Student: The target is an HMA domain-containing protein from Lactobacillales: MQKILAEVKDMYCYHCEEDIVEALEKIDGVLLAGADFKHNRLVLAYDEKRFSKTQLSDIVTSVGFTVTRVLEKP

The starting binder is this nanobody: QVQLVEYGGGSVQAGGYLRLSCVASGSTDSIFTMGWYRQAPGKERELVASIQRSGGPRYADSVKGRFTISRDNAKNTVYLQMNSLKPEDTAVYYCAALSGDYDVDLYWGQGTQVTVSS

Predicted complex (target, then binder):
Amino acid sequence: MQKILAEVKDMYCYHCEEDIVEALEKIDGVLLAGADFKHNRLVLAYDEKRFSKTQLSDIVTSVGFTVTRVLEKP
Amino acid sequence: QVQLVEYGGGSVQAGGYLRLSCVASGSTDSIFTMGWYRQAPGKERELVASIQRSGGPRYADSVKGRFTISRDNAKNTVYLQMNSLKPEDTAVYYCAALSGDYDVDLYWGQGTQVTVSS
């Protein structure tokens, strides 16, 4: 199990948090996700056998936002 | 550190209902998302439902319309109302919490058994 802390721009409301978390938690290997638009933060716990951290940016882009930085926790 | 304790498991007949609760203690201000997983014998844990601090719920397709997740932030408690229970719902149910401060962590409860007999 691996963990990501990421910065995400263009989140302006709680709806943005809900859209991102819903999109991520649908993906095989994503365990739980959380977002905080006030601090431009996205957090994720995932199974590295089923989910690649390289997928994160594409998923976030698909719901209208942009990952600006990733701080991966080992 | 966050500790999670589940309550409300038990045995029930098919078509019945149960309500699970999970109480979080410790460093609870950093918790973003809480959820319920379940694990049947010989199977992997699967997400049943999750709920964000802001109240946005999400459900596995197998439980949509039958289960409701809710959250009381003042009590640091998440609930799972399970209606129209089926034998396929038999599993150990685990509470999970994702913290999102400097140290992203995923916390688990010890689990509570739910048994649904036909």

Where do they meet?

Tutor: The site includes a target strand from Leu31 to Asp36, nearby Val43 and Ala45, and an acidic helix bearing Glu17, Glu18, Glu22 and Glu25. The binder's CDR1 and CDR3 cover the strands, while CDR2 faces the helix. Numbering is sequential along each chain, not by an antibody scheme. All structures and outcomes here are computed predictions, and real binding may differ.

Student: What does S54V do?

Tutor: It scores below the starting design, which remains our reference. Serine and valine at this CDR2 position both rest against target Tyr14. Binder Tyr102 loses a backbone hydrogen bond to target Lys73, but the local contacts offer no explanation.

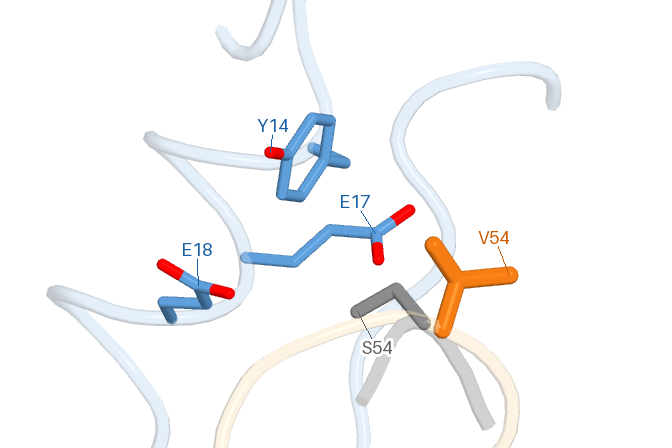
S54V beside target Tyr14, Glu17 and Glu18, with the old side chain gray, the new one orange and target residues blue. The close-ups each come from a single predicted structure, whose polar contacts are dashed; only those that persist from model to model count as bonds in the text.

Student: And F32H/L106A?

Tutor: That falls far below the reference. Binder Phe32 in CDR1 covers target Gly34 to Asp36 and Val43, and binder Leu106 in CDR3 covers target Leu31, Leu32 and Ala45. Both replacements offer less hydrophobic surface, but the design cannot be placed reliably, and neither can be blamed alone.

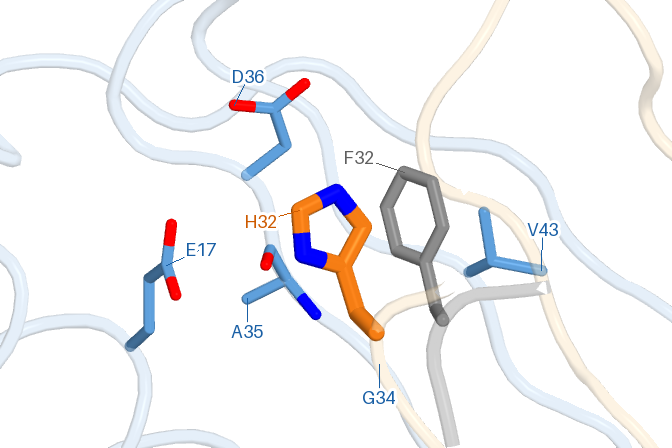
F32H near target Gly34, Ala35, Asp36 and Val43.

Student: What about R58S?

Tutor: It scores about level, so the reference stays. Binder Arg58 in CDR2 lies against target Glu22 and forms a salt bridge with Glu25. Serine hydrogen-bonds to that same Glu25, suggesting that the positive charge is dispensable.

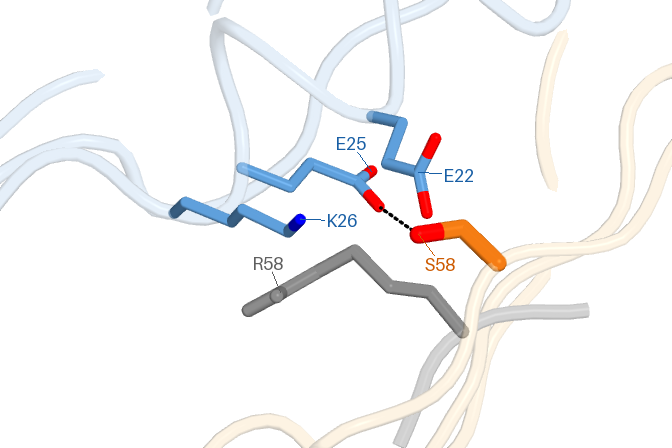
R58S with target Glu22, Glu25 and Lys26.

Student: How does T33I fare?

Tutor: Far below the reference. Binder Thr33 in CDR1 hydrogen-bonds to the backbone of target Ala33. Isoleucine touches target Leu32, Ala33 and Gly34 but has no hydroxyl, so it probably covers a polar backbone group without satisfying it.

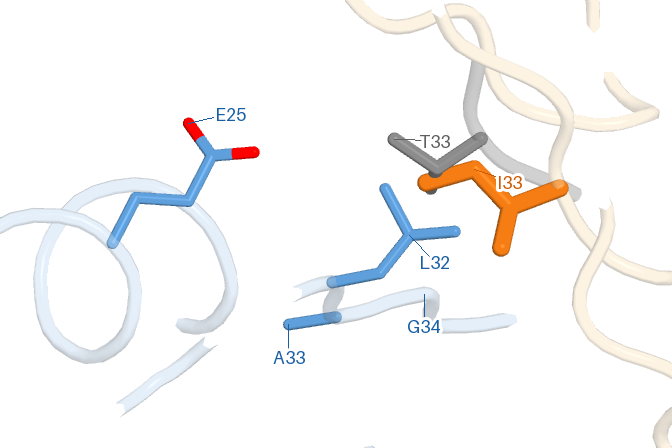
T33I alongside target Leu32, Ala33 and Gly34.

Student: What happens with T33L/G100F/D105T/L106M?

Tutor: The design scores far below the reference, with no dependable placement. The substitutions remove binder Thr33's hydroxyl and the charge pairing binder Asp105 with target Lys3. They also enlarge binder Gly100, whose backbone bonds to target Arg41. Their effects cannot be separated.

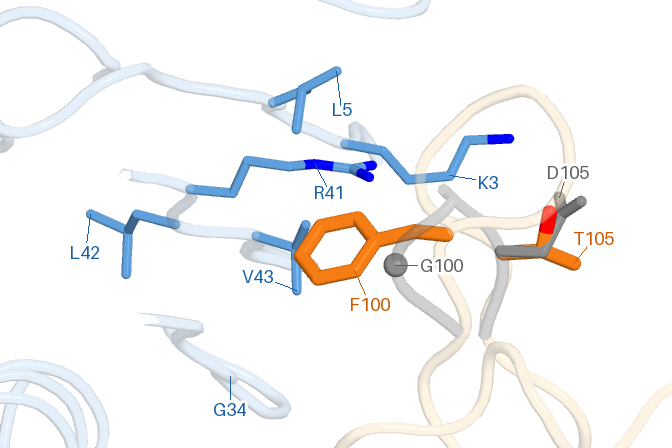
G100F/D105T laid onto the reference pose, near target Lys3, Leu5, Arg41 and Val43.

Student: And R58Y/L98Y?

Tutor: This also lands far below the reference, and its arrangement on the target is uncertain. Binder Leu98 in CDR3 nestles against target Leu32, Ala33 and Val43. Tyrosine may be too large there, though the accompanying substitution prevents a firm conclusion.

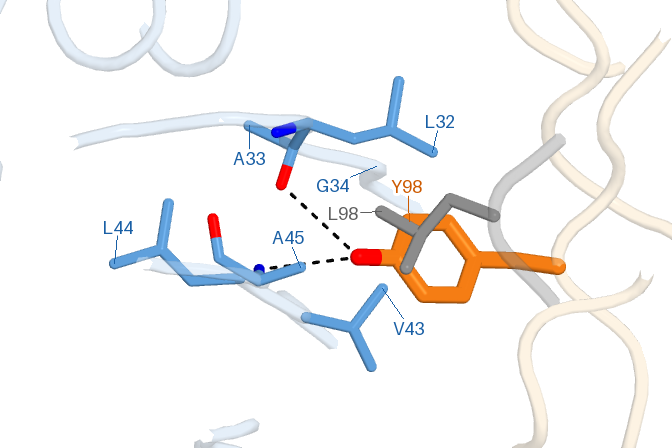
L98Y among target Leu32, Ala33, Val43 and Ala45.

Student: What comes of T33S/R58K/G100L/Y102A?

Tutor: It scores below the reference. Binder Ser33 keeps the bond to target Ala33, while binder Lys58 lies along the helix without the salt bridge. In CDR3, the backbone bonds to target Arg41 and Lys73 disappear, as does binder Val104's packing. Any of these losses could contribute.

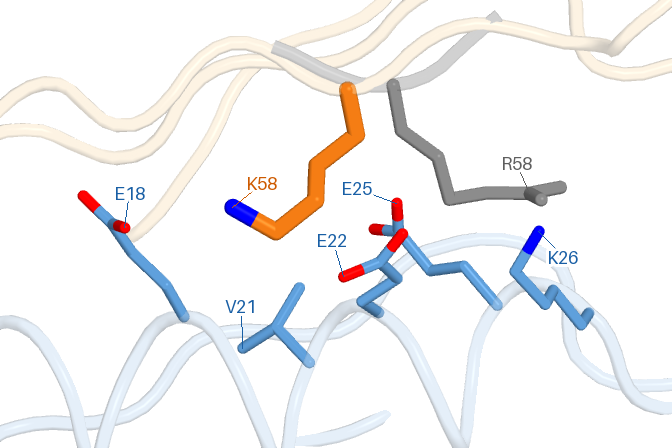
R58K beside target Glu18, Val21, Glu22 and Glu25.

Student: What about L106K?

Tutor: It roughly ties with the reference and is not kept. Lysine leaves the hydrophobic patch that leucine covers, and binder Val104 loses its packing too. Binder Gln52 gains hydrogen bonds to the backbone of target Ala33 and Ala35, which may compensate.

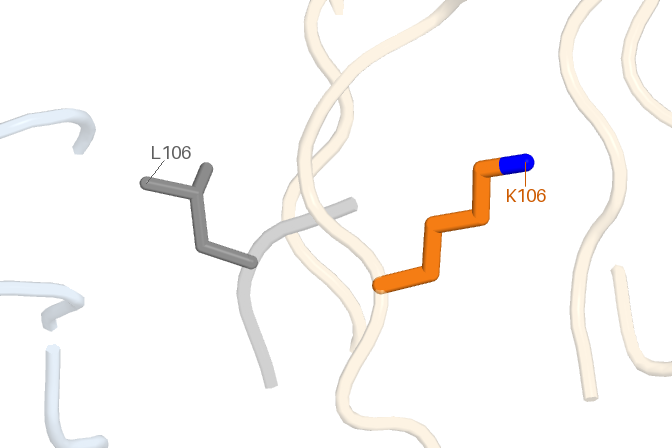
L106K with the old binder laid onto the new pose and no target residue near enough to draw.

Student: How about T33W/S50L/D101E/D105E?

Tutor: That scores far below the reference, and no convincing complex emerges. Both CDR3 substitutions preserve charge, but binder Thr33 and Ser50 lose the hydroxyls that suit target Ala33's backbone and Glu25. Their bulky replacements are plausible culprits.

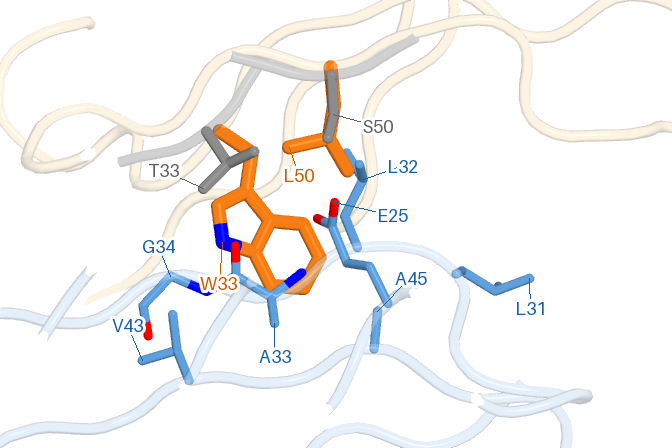
T33W/S50L laid onto the reference pose, near target Glu25, Leu32 and Ala33.

Student: And S50I alone?

Tutor: It drops far below the reference. This CDR2 position trades its hydrogen bond with target Glu25 for contact with target Leu32. The likely cost is a carboxylate deprived of a polar partner, which extra hydrophobic contact does not repay.

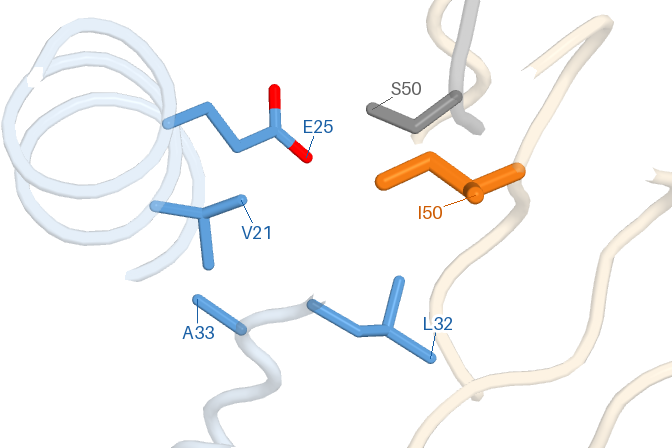
S50I with target Val21, Glu25, Leu32 and Ala33.

Student: What does R58F do?

Tutor: It scores above the reference and takes its place. The salt bridge goes, but the ring lies against target Glu22, Glu25 and Lys26, and binder Gln52 gains a bond to target Ala35's backbone. Charged side chains have nonpolar stems, which probably make a good surface for a ring.

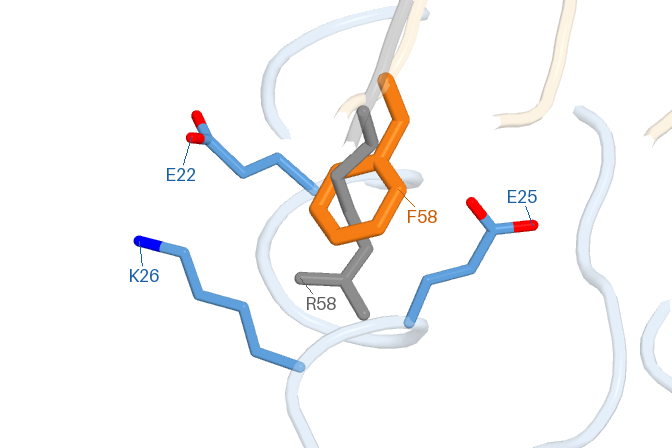
R58F beside target Glu22, Glu25 and Lys26.

Student: With that carried forward, what about Q52R/G56Y/D103E/L106S?

Tutor: The result is far below the reference, without a trustworthy pose. Binder Gln52 touches target Val21 as well as bonding to Ala35, and binder Gly56 sits near target Glu18. Larger residues could crowd CDR2 against the helix, but no substitution is isolated.

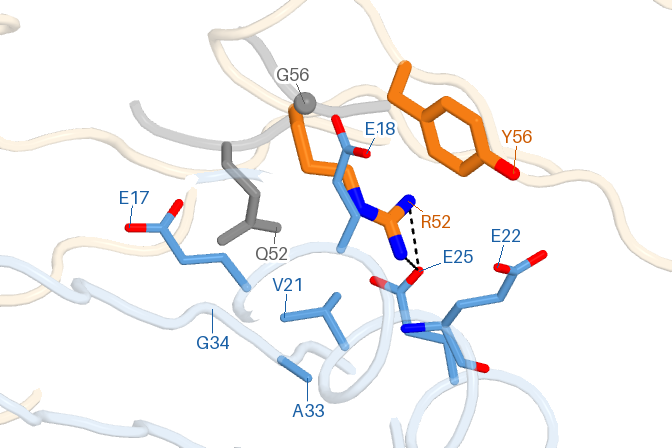
Q52R/G56Y near target Glu17, Glu18, Val21 and Glu22.

Student: And D101E?

Tutor: It scores much the same, and the reference keeps aspartate. Binder Asp101 in CDR3 now has a backbone hydrogen bond to target Arg41, whereas glutamate only grazes that residue. The bond appears to matter little.

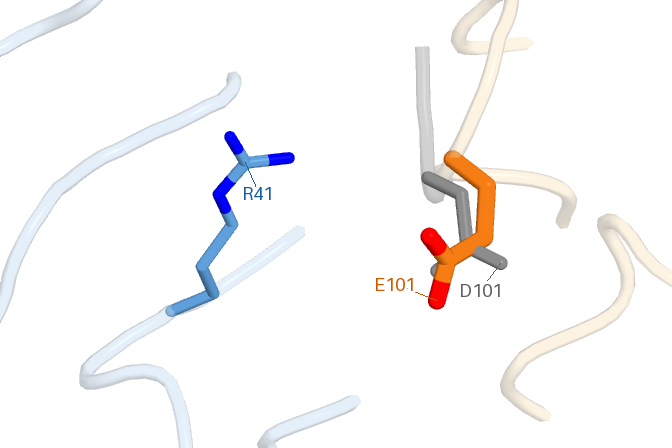
D101E next to target Arg41.

Student: How does F32Y/S54G do?

Tutor: It comes out above the reference and replaces it. Binder Tyr32 retains phenylalanine's contacts and adds target Gly34 and Arg41. Binder Gly54 gives up serine's packing on target Tyr14 and its hydrogen bond to target Glu17. Broader ring contact or a freer CDR2 backbone might explain the gain.

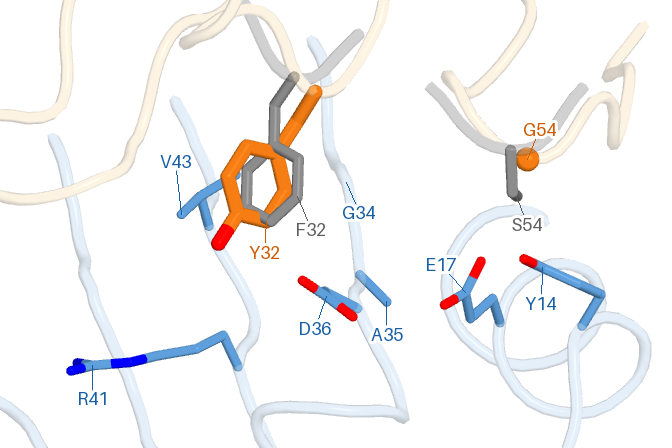
F32Y/S54G with target Tyr14, Glu17, Gly34, Asp36 and Arg41.

Student: What about P57T/G100S/D103E/L106F?

Tutor: This scores above the reference, so all four are carried forward. Binder Phe106 keeps leucine's hydrophobic patch and also reaches target Met1, while binder Thr57 makes a backbone hydrogen bond to target Glu18. Binder Ser100 only brushes the target, and Glu103 has no lasting contact. The first two seem likelier contributors, though neither is tested alone.

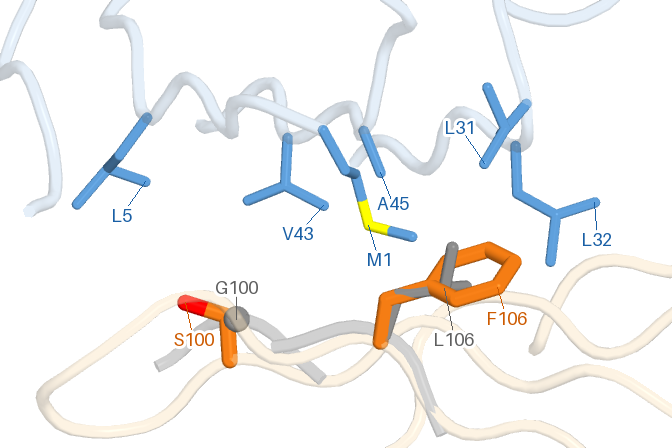
L106F/G100S near target Met1, Leu5, Leu31, Leu32, Val43 and Ala45.

Student: What happens with A96I?

Tutor: It scores far below the new reference. Binder Ala96, at the base of CDR3, scarcely reaches target Leu32. Isoleucine packs against it, but binder Phe106 loses target Leu31 and Ala45, and binder Leu98 loses target Leu44. The added bulk seems to displace its neighbors.

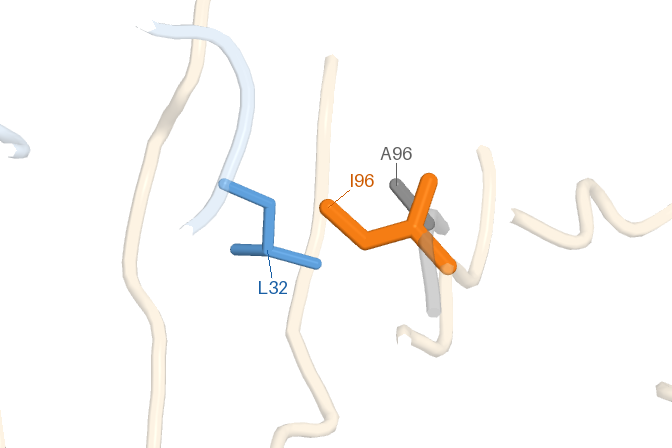
A96I next to target Leu32.

Student: And Y32R/G54E/A96L/F106I?

Tutor: Far below the reference as well. Binder Arg32 forms a salt bridge with target Asp36, but binder Arg53 loses its own, and much of the ring's packing vanishes. Binder Glu54 brings like charge near target Glu17, and binder Ile106 misses target Leu32. Repulsion and lost packing may both count.

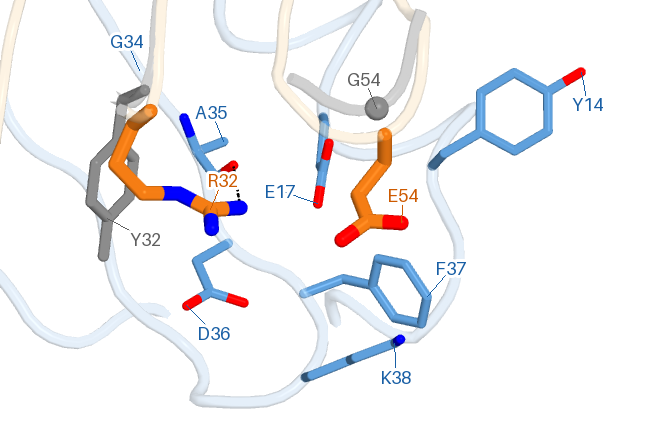
Y32R/G54E with target Tyr14, Glu17, Ala35 and Asp36.

Student: How does G54K/A97R fare?

Tutor: It scores below the reference, which stands. Binder Lys54 leans on target Tyr14 without pairing with Glu17, while binder Arg97, like alanine, hardly meets target Leu32. Binder Thr57 loses its bond to target Glu18, perhaps because CDR2 shifts.

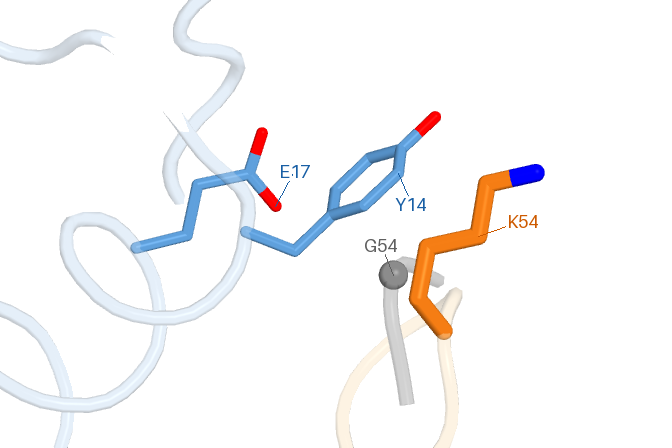
G54K beside target Tyr14 and Glu17.

Student: Which design is best overall?

Tutor: The one carrying F32Y/S54G/P57T/R58F/G100S/D103E/L106F, which scores far above the start and has a confidently predicted interface: QVQLVEYGGGSVQAGGYLRLSCVASGSTDSIYTMGWYRQAPGKERELVASIQRGGGTFYADSVKGRFTISRDNAKNTVYLQMNSLKPEDTAVYYCAALSSDYEVDFYWGQGTQVTVSS

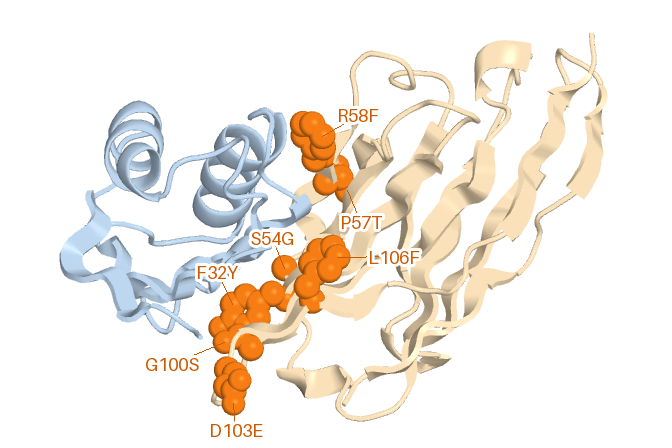
The final complex, with the target pale blue, the binder pale orange and side chains that differ from the start as orange spheres.

Student: So what does this target want from a binder?

Tutor: The predictions favor aromatic and hydrophobic packing around small polar anchors. Binder Tyr32 covers target Gly34 to Asp36, binder Phe58 lies along the helix, and binder Leu98, Val104 and Phe106 cover the hydrophobic strands, although position 106 also tolerates lysine.

The anchors are binder Thr33 and Ser50, whose small hydroxyl side chains suit target Ala33's backbone and Glu25. Around them, binder Tyr37 and Thr57 hydrogen-bond to target Leu31 and Glu18, and binder Glu44 and Arg53 form salt bridges with target Arg50 and Asp36, though none of these four is tested alone.

The predictions argue against hydrophobic replacements at binder positions 33 and 50 and against bulk at 96. Less firmly, they favor a small residue at 54 and disfavor an acidic one there, facing the helix's glutamates.